# Editing an antibody Fv against a MoaD/ThiS family protein

The starting design is an antibody Fv of 228 residues, modelled against a MoaD/ThiS family protein from Methanocella. Every structure and outcome here is a prediction, with no measured affinity behind it.

Target: MAVCVDIVGYARSLFDRPRYSFEARRGFTLKGLMEELSKLARPDFRKRIYDAATGKMNEHIAVFINSREARSLRGLDTELKDGDVVTILPPMAGG

Starting design: VH: EVHLLESGGNLVQPGGSLRLSCAASGFTDILFIMSWVRQAPGKGLEWVSGVLVPNGKTDYADAVKGRFTITRDNSKNTLYLQMNSLRAEDTAIYYCAKMDILNYRLAFTSWGQGTLVTVSS VL: DIQMTQSPSSLSASVGDRVTITCQASQDILDDVAWYQQKPGKAPELRIYDASTLYTGVPSRFSGSGSGTDFTFTISSLQPEDIATYYCQQSFESPFTFGPGTKVDIK

Predicted complex (target, then binder):
Amino acid sequence: MAVCVDIVGYARSLFDRPRYSFEARRGFTLKGLMEELSKLARPDFRKRIYDAATGKMNEHIAVFINSREARSLRGLDTELKDGDVVTILPPMAGG
Amino acid sequence: EVHLLESGGNLVQPGGSLRLSCAASGFTDILFIMSWVRQAPGKGLEWVSGVLVPNGKTDYADAVKGRFTITRDNSKNTLYLQMNSLRAEDTAIYYCAKMDILNYRLAFTSWGQGTLVTVSS
Amino acid sequence: DIQMTQSPSSLSASVGDRVTITCQASQDILDDVAWYQQKPGKAPELRIYDASTLYTGVPSRFSGSGSGTDFTFTISSLQPEDIATYYCQQSFESPFTFGPGTKVDIK
């Protein structure tokens, strides 16, 4: 019934809460989740995490769906299911 | 219980190379940062390098960029630090440390006992 | 890179005294501060994380507070086994920098 997102490290400076939940509707993708987060986030989210206007993720941010990095799945097109936990981690700056 | 054991510290001449190892065990975590933290004699702690598990992204302190390389062998749960072009200021005890997510923040929860690197002519 | 400073660099106090150490970050780091204790000849050990939370098994005489740029570590009643150097560390972003340390002795 829900997809959760955990926000870790400096990414927390962009939000009021470290954790949000969203309804796990059919066809709900990581892209859809990032668009919902962009509505909740402070303005720097666009530059630092995800730009909703271009549909592009910051390439240095690690996003995990449960234990697997989204880039090893279908990236932003990865469908999210009831019980999934998405973790957004700050970059290791060297990347 | 987490155990971290460093090895490979030695006496080397300036310009030399060493490889440090850290054998890690006692955990099943899949998302954490492994790091090297050093301490020069009589000085404070200095973060040297880290690697994010599982994606392998790395970062380095400016003082060691281009000279040191952190790697991890996932199959052996072993962390390495390749140190090249060593200088006298690299003389330190090198600690292996595991950085975990605690309540959405990062902290070093486990430390090895360290391995001594001495760079001297 | 985020610079961390500490005050004082060293102190001596009597058993039972309240000890206070301060730490400052060069920018707002929320509450992403940890405090470590390092006894002579030993590896550091985590005492406080997220600025104010005691790590498992840490005695209640240790405490932490602060957010933003200013942080405080307190030992409410100094004990002989608390002789150590104490480090703050920001975990907000890499490189994950440490303060210079505060050496605590018993007079």

Numbering runs sequentially along each chain and follows no antibody scheme. The heavy-chain CDRs cover target strand residues V8, F64, T87 and L89 and reach M92 and A93 in the C-terminal tail. The light chain meets a helix bearing Y10, R12 and S13. Each candidate is built from and compared with the reference, the best design so far.

## Heavy-chain D59W and light-chain D32L

Heavy-chain D59, in CDR-H2, rests against target M92 and A93 and hydrogen-bonds to the G94 backbone. Light-chain D32, in CDR-L1, forms a salt bridge with target R12. With D59W/D32L, the binder is expected to bind about as tightly, so the reference stands. W59 retains only M92, while L32 lies against target G9 and R12. Nonpolar contact may make up for the lost polar bonds.

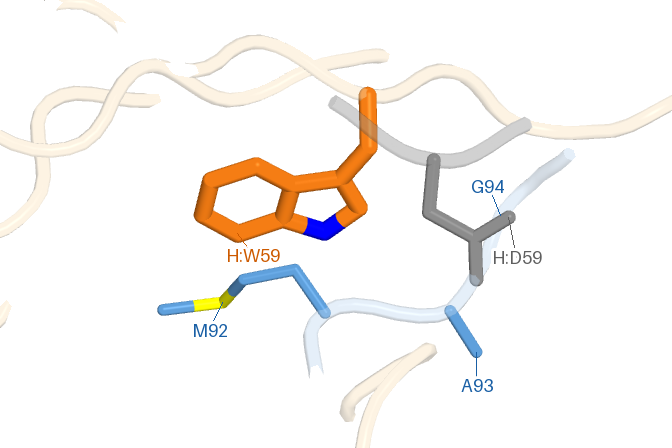
Heavy-chain D59W beside target M92, A93 and G94, with the old side chain gray, the new one orange and the target blue. Here and below, any dashes link polar atoms that lie close in one sampled model; the text follows the consensus of the predictions, so the two can differ.

## Heavy-chain Y104N/R105G

In CDR-H3, Y104 touches target D6 and P18 and shares a backbone hydrogen bond with G9, while R105 sits against the like-charged target R12. Predicted affinity following Y104N/R105G is essentially unchanged, and neither edit is kept. N104 preserves the G9 bond and adds bonds to the target backbone at I7 and P18. G105 makes no steady contact, suggesting that the arginine offers little net benefit.

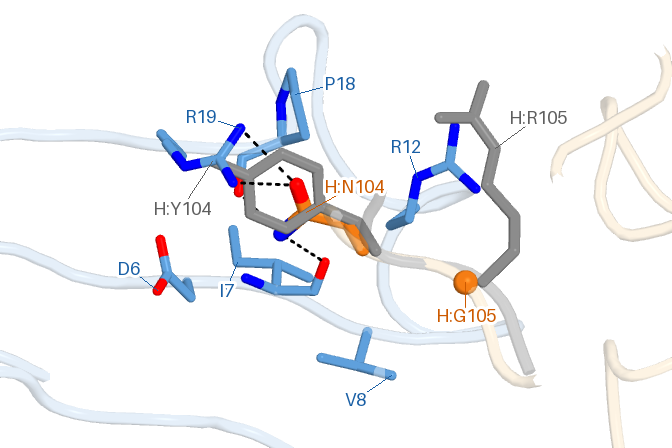
Heavy-chain Y104N/R105G near target D6, I7, R12 and P18.

## Light-chain L30F/F92V

L30, in CDR-L1, contacts target R12 and S13. F92, in CDR-L3, contacts target Y10 and S13 and bonds to Y10 backbone to backbone. Against the reference, L30F/F92V is computed to be roughly equivalent and is set aside. V92 keeps only side-chain contact with Y10, but F30 now covers Y10 and S13, so one ring may stand in for the other.

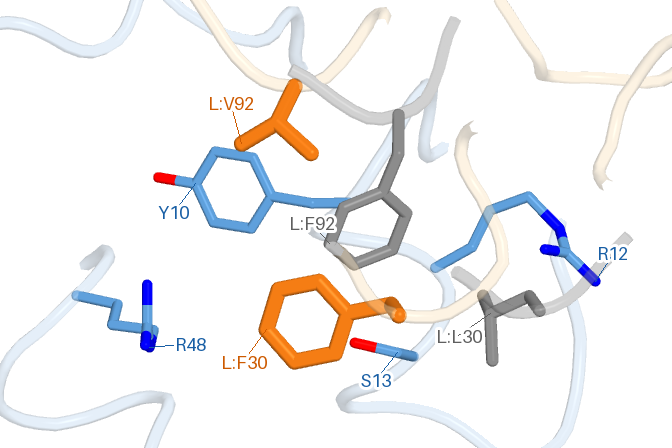
Light-chain L30F/F92V beside target Y10, R12 and S13.

## Heavy-chain L102T and light-chain D31Q/S94G

Heavy-chain L102, in CDR-H3, has no steady target contact. Light-chain D31 forms a salt bridge with target R12, and S94, in CDR-L3, hydrogen-bonds to the target A93 backbone. Together these edits boost predicted binding, and the candidate becomes the reference.

T102 remains out of contact and Q31 only grazes R12, but light-chain G94 forms a backbone hydrogen bond with target G94. Heavy-chain N103 gains a bond to target R19, and heavy-chain R105 leaves R12. Glycine may let the tail approach more closely, although no single edit can be credited.

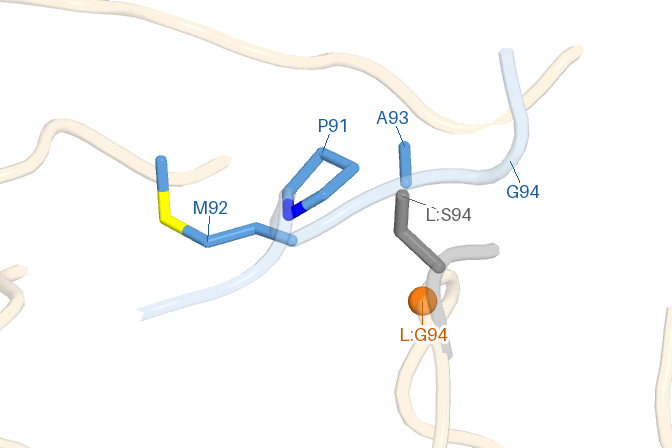
Light-chain S94G beside target P91, M92, A93 and G94.

## Heavy-chain L31Y and light-chain L30I

Heavy-chain L31, in CDR-H1, lies against target F64, and light-chain L30 against target R12 and S13. With L31Y/L30I engineered in, the target is predicted to find a looser partner, and the candidate is dropped. Both positions keep their contacts, and Y31 adds a hydrogen bond to target T87. The cost may lie in CDR-H3, where N103 loses target R19, Y104 loses P18, and R105 again approaches the positive R12.

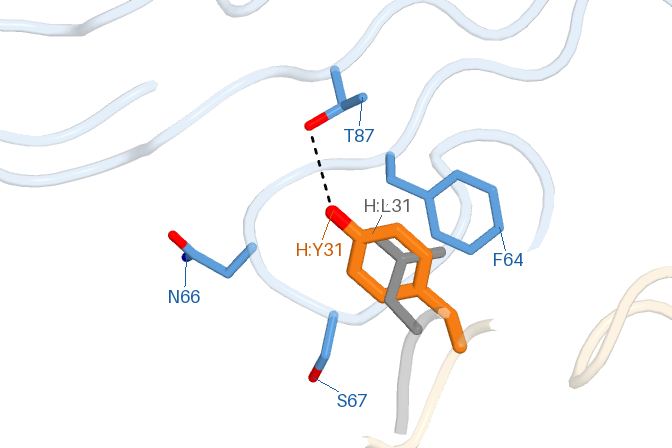
Heavy-chain L31Y near target F64, S67 and T87.

## Heavy-chain T58W/D59V/N103D

T58, in CDR-H2, brushes target M92, D59 contacts M92 and A93, and N103 hydrogen-bonds to and rests against target R19. Modelled in complex, this candidate appears a much weaker binder and is discarded. V59 holds the same neighbours, but neither W58 nor D103 makes steady contact, and heavy-chain K57 nears the like-charged target R71. Aspartate at 103 fails to pair with R19, perhaps because the acidic target D6 is nearby.

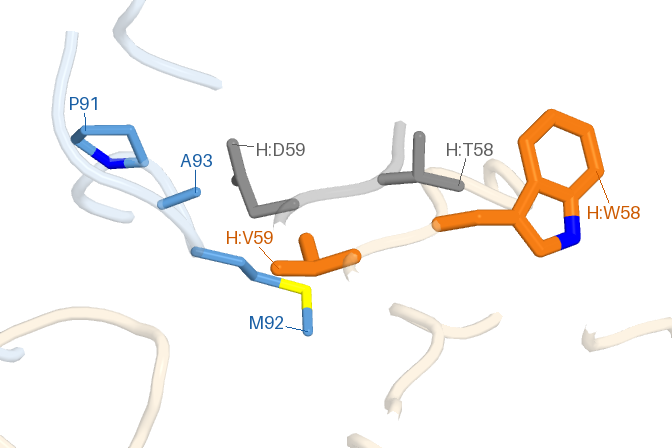
Heavy-chain T58W/D59V beside target P91, M92 and A93.

## Heavy-chain L52P and light-chain Y55H

Heavy-chain L52, in CDR-H2, contacts target F64 and L89, whereas light-chain Y55, in CDR-L2, has no steady contact. With L52P/Y55H, the binder is expected to bind more tightly, and both edits enter the reference.

P52 reaches target M92 as well as F64 and L89, while H55 stays off the interface. Heavy-chain L31 gains target T87 and I33 gains L89, although heavy-chain N55 loses its bond to target E69. The compact proline plausibly settles the heavy chain against this hydrophobic patch, but its effect is not isolated.

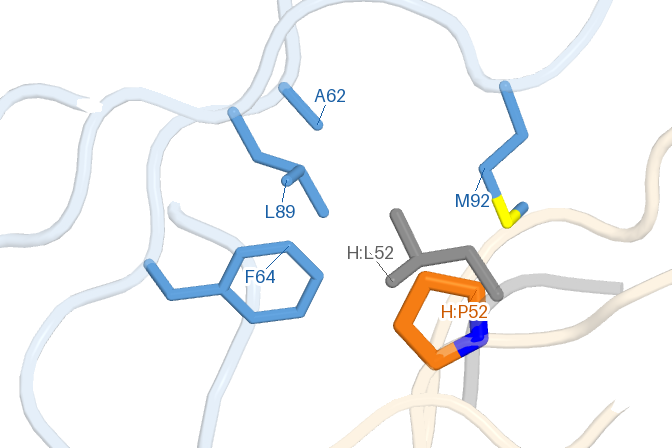
Heavy-chain L52P among target F64, L89 and M92.

## Heavy-chain D59Y and light-chain G94A

Heavy-chain D59 now hydrogen-bonds to the target backbone at M92 and A93, and light-chain G94 to that at G94. Computed affinity following D59Y/G94A turns out far lower, so the reference is retained. Y59 touches M92 without those bonds, and A94 bonds to target P91 instead. Heavy-chain I33 and framework W47 both lose M92, suggesting that the added bulk displaces the tail.

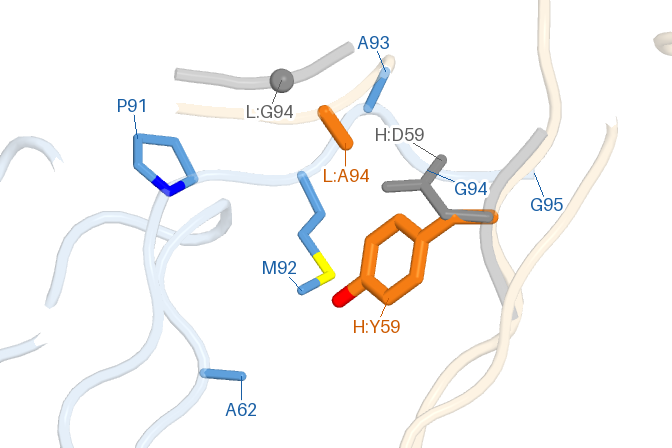
Heavy-chain D59Y and light-chain G94A around target P91 to G95.

## Heavy-chain G56Y/I101T/N103D

G56, in CDR-H2, grazes target F64. In CDR-H3, I101 lightly touches target V8 and T87, and N103 bonds to R19. Relative to the reference, this candidate is predicted to be much weaker and is rejected. Y56 gains hydrogen bonds to target R71 and the I61 backbone, and T101 remains marginal. D103 again loses R19, while heavy-chain W47 loses the target tail and P52 loses F64. The new peripheral bonds apparently cannot offset these losses.

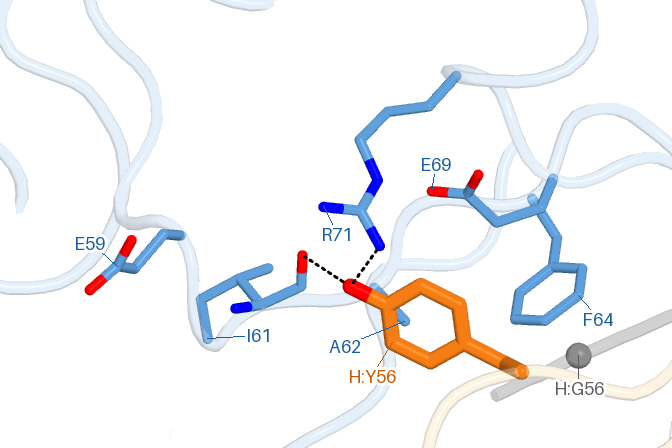
Heavy-chain G56Y near target I61, A62, E69 and R71.

## Heavy-chain N103R and light-chain F92Y/G94S

Heavy-chain N103 bonds to target R19. Light-chain F92 spans target G9, Y10 and S13, and light-chain G94 bonds to the tail backbone. These edits sharply reduce predicted binding and are not carried forward. The pose shifts: R103 only skims target P18, Y92 retains only Y10, and S94 bonds to target P91 as heavy-chain W47 loses the tail. Both an arginine near target R19 and a side chain at light-chain 94 could contribute.

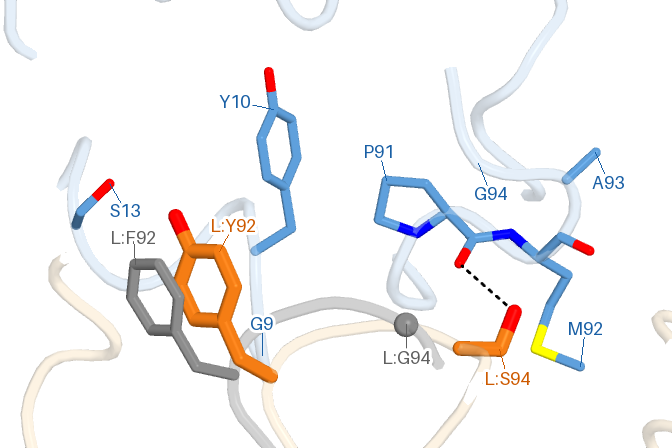
Light-chain F92Y/G94S with target Y10, S13 and P91 to G94.

## Heavy-chain N103W and light-chain D32E

Heavy-chain N103 hydrogen-bonds to target R19, and light-chain D32 pairs with target R12. Given N103W/D32E, the target is predicted to find an essentially unchanged partner, and the reference stays. W103 lies against R19, while E32 preserves the salt bridge. Contact with the indole may substitute for the lost hydrogen bond.

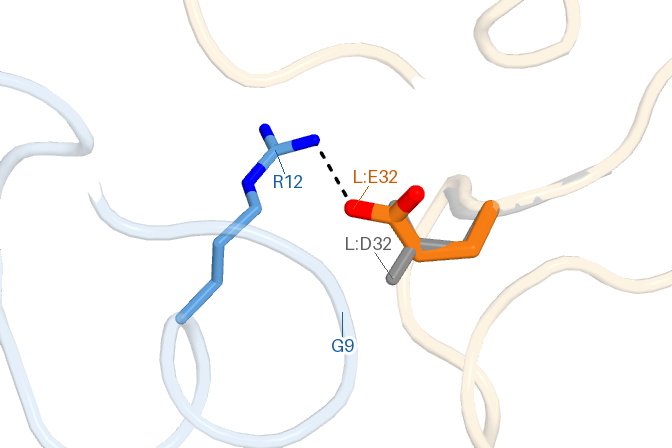
Light-chain D32E beside target G9 and R12.

## Heavy-chain N103A and light-chain D32L

The same residues, bonded to target R19 and R12 respectively, now become nonpolar. In the modelled complex, N103A/D32L appears the stronger binder and becomes the reference.

A103 nestles against target D6 and P18, and its backbone hydrogen-bonds to R12. L32 contacts target G9 and R12. The small alanine may let CDR-H3 sit closer while leucine covers the aliphatic part of R12. D32L gave no gain alongside heavy-chain D59W, which hints at a role for alanine without isolating it.

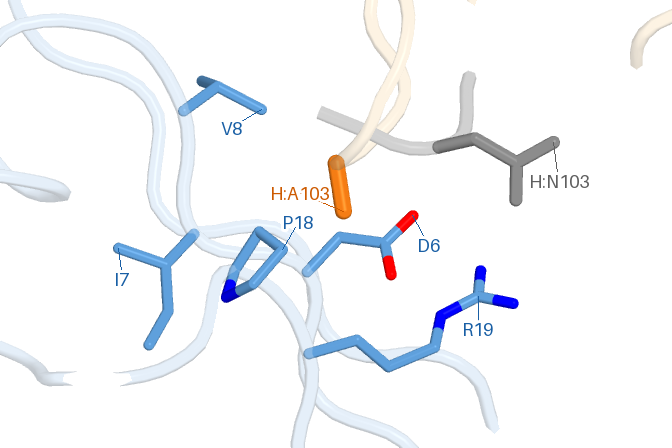
Heavy-chain N103A near target D6, P18 and R19.

## Heavy-chain I101Q/A103W

I101 makes glancing contact with target V8, T87 and L89, while A103 sits against D6 and P18 and bonds to R12. With I101Q/A103W, the binder is expected to bind far less tightly, and both edits are dropped. No reliable pose emerges, so contacts cannot explain the result. Tryptophan at 103 was tolerated earlier, leaving the polar glutamine or the changed surroundings as possible causes.

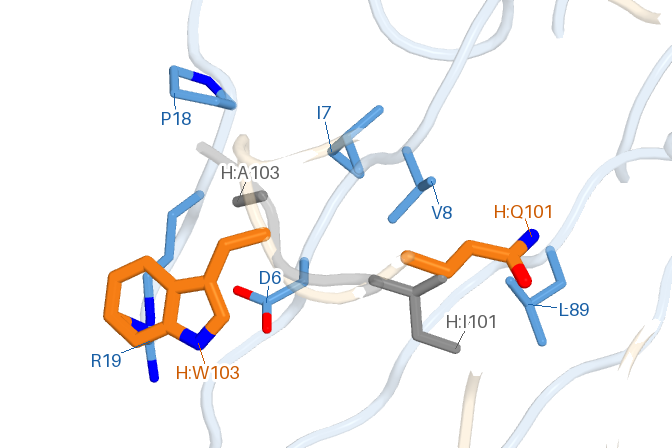
Heavy-chain I101Q/A103W with target D6, V8, P18 and L89.

## Heavy-chain L31F and light-chain L32F/G94T

Heavy-chain L31 contacts target F64 and T87, light-chain L32 contacts G9 and R12, and light-chain G94 lightly borders the tail. Predicted affinity following these edits is far lower, and the reference holds. The candidate cannot be placed on the target with confidence. Every edit adds bulk, so crowding is plausible, but its location is unknown.

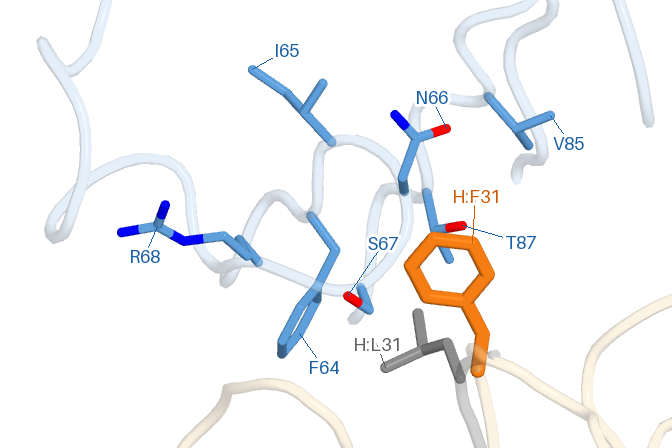
Heavy-chain L31F, superimposed on the reference pose, near target F64, N66 and T87.

## Light-chain L32Y/F96L

L32 rests on target G9 and R12, and F96, in CDR-L3, just reaches target M92. Compared with the reference, L32Y/F96L is computed to be weaker and is not kept. Y32 holds the same neighbours, and L96 gains a backbone bond and side-chain contact with M92. However, heavy-chain P52 loses M92 and D59 loses its bond to target A93, suggesting that the tail moves toward the light chain at the heavy chain's expense.

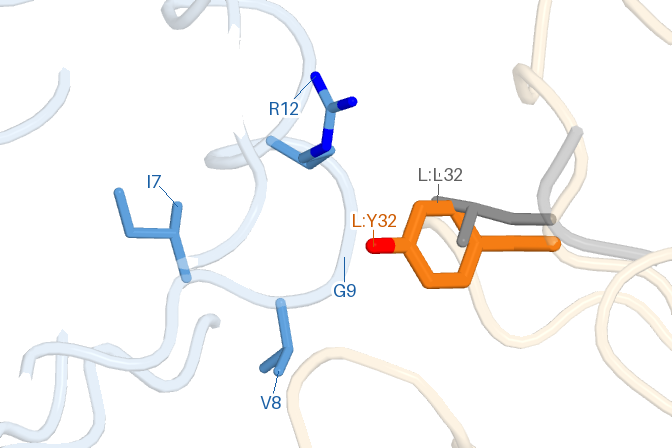
Light-chain L32Y beside target V8, G9 and R12.

## Heavy-chain I33T/G50R

I33, in CDR-H1, contacts target L89 and M92, and G50, in CDR-H2, grazes M92. In this binder, I33T/G50R greatly reduces predicted binding and is discarded. T33 scarcely reaches M92. R50 contacts it and bonds to its backbone, but heavy-chain W47 loses the tail and P52 loses target F64. The edits probably make the site around the methionine both more polar and more crowded.

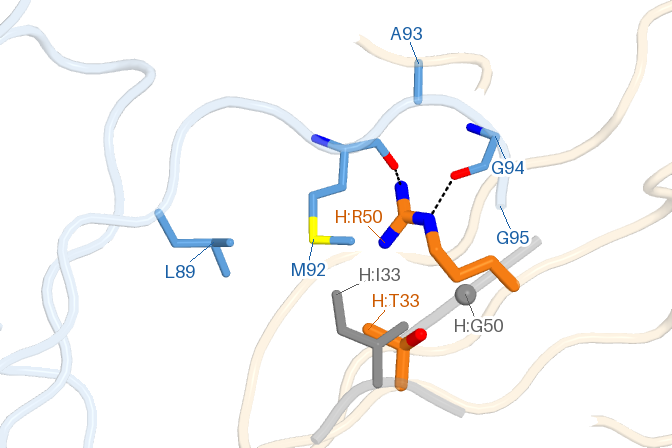
Heavy-chain I33T/G50R around target L89, M92 and A93.

## Heavy-chain I101Y/Y104F and light-chain P95V

Heavy-chain I101 skims target V8, T87 and L89, and Y104 lies against P18 and R19. Light-chain P95, in CDR-L3, contacts target A93. With these edits, the target is predicted to find a much looser partner, so the reference remains. Y101 engages V8 and L89 and bonds to the target P90 backbone, and F104 keeps its neighbours. V95 loses A93, while heavy-chain W47 loses the tail and I33 loses L89. Either the larger ring at 101 or the loss of proline's rigidity could unseat the tail.

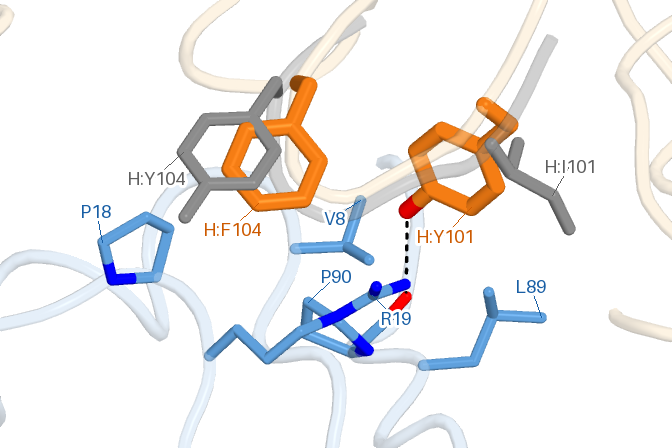
Heavy-chain I101Y/Y104F near target V8, P18, R19, L89 and P90.

## The final design

The best design is the reference established by N103A/D32L. It carries heavy-chain L52P/L102T/N103A and light-chain D31Q/D32L/Y55H/S94G, and is predicted to bind far better than the start, with a confidently modelled interface.

Final design: VH: EVHLLESGGNLVQPGGSLRLSCAASGFTDILFIMSWVRQAPGKGLEWVSGVPVPNGKTDYADAVKGRFTITRDNSKNTLYLQMNSLRAEDTAIYYCAKMDITAYRLAFTSWGQGTLVTVSS VL: DIQMTQSPSSLSASVGDRVTITCQASQDILQLVAWYQQKPGKAPELRIYDASTLHTGVPSRFSGSGSGTDFTFTISSLQPEDIATYYCQQSFEGPFTFGPGTKVDIK

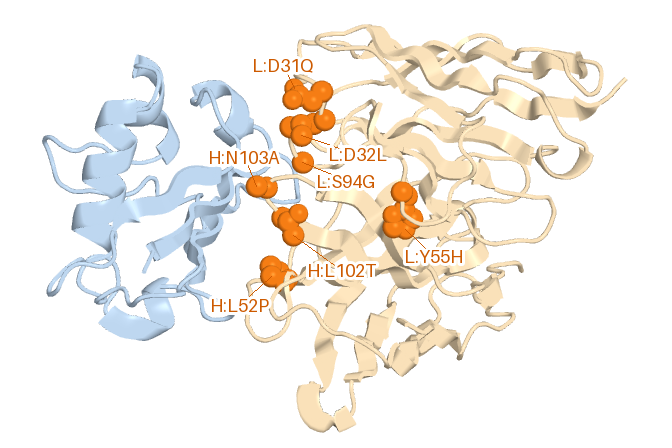
The final complex, with the target pale blue, the binder pale orange and side chains that differ from the start as orange spheres.

## What the target wants from a binder

The predictions favor compact, nonpolar side chains over target F64, T87, L89 and M92, supplied by heavy-chain L31, I33 and P52. The target's M92 and A93 are further held by heavy-chain W47 and D59, with light-chain P95 against A93. Glycine at heavy-chain 50 and light-chain 94 appears to leave this tail room. Loss of the W47 contact recurs among the candidates predicted to be much weaker, even when new hydrogen bonds form elsewhere.

Near target D6, P18 and R19, the favored arrangement is a small, uncharged residue at heavy-chain 103 beside Y104. On the helix, light-chain F92 covers target Y10 and S13, while L30 and L32 flank R12. That arginine retains a salt bridge to light-chain D50, so acids at light-chain 31 and 32 appear unnecessary.

The predictions argue against charge at heavy-chain 103, aromatic rings at heavy-chain 31 or light-chain 32, replacing heavy-chain I101, and crowding the tail. Because every candidate combines edits, these preferences remain inferences from recurring patterns.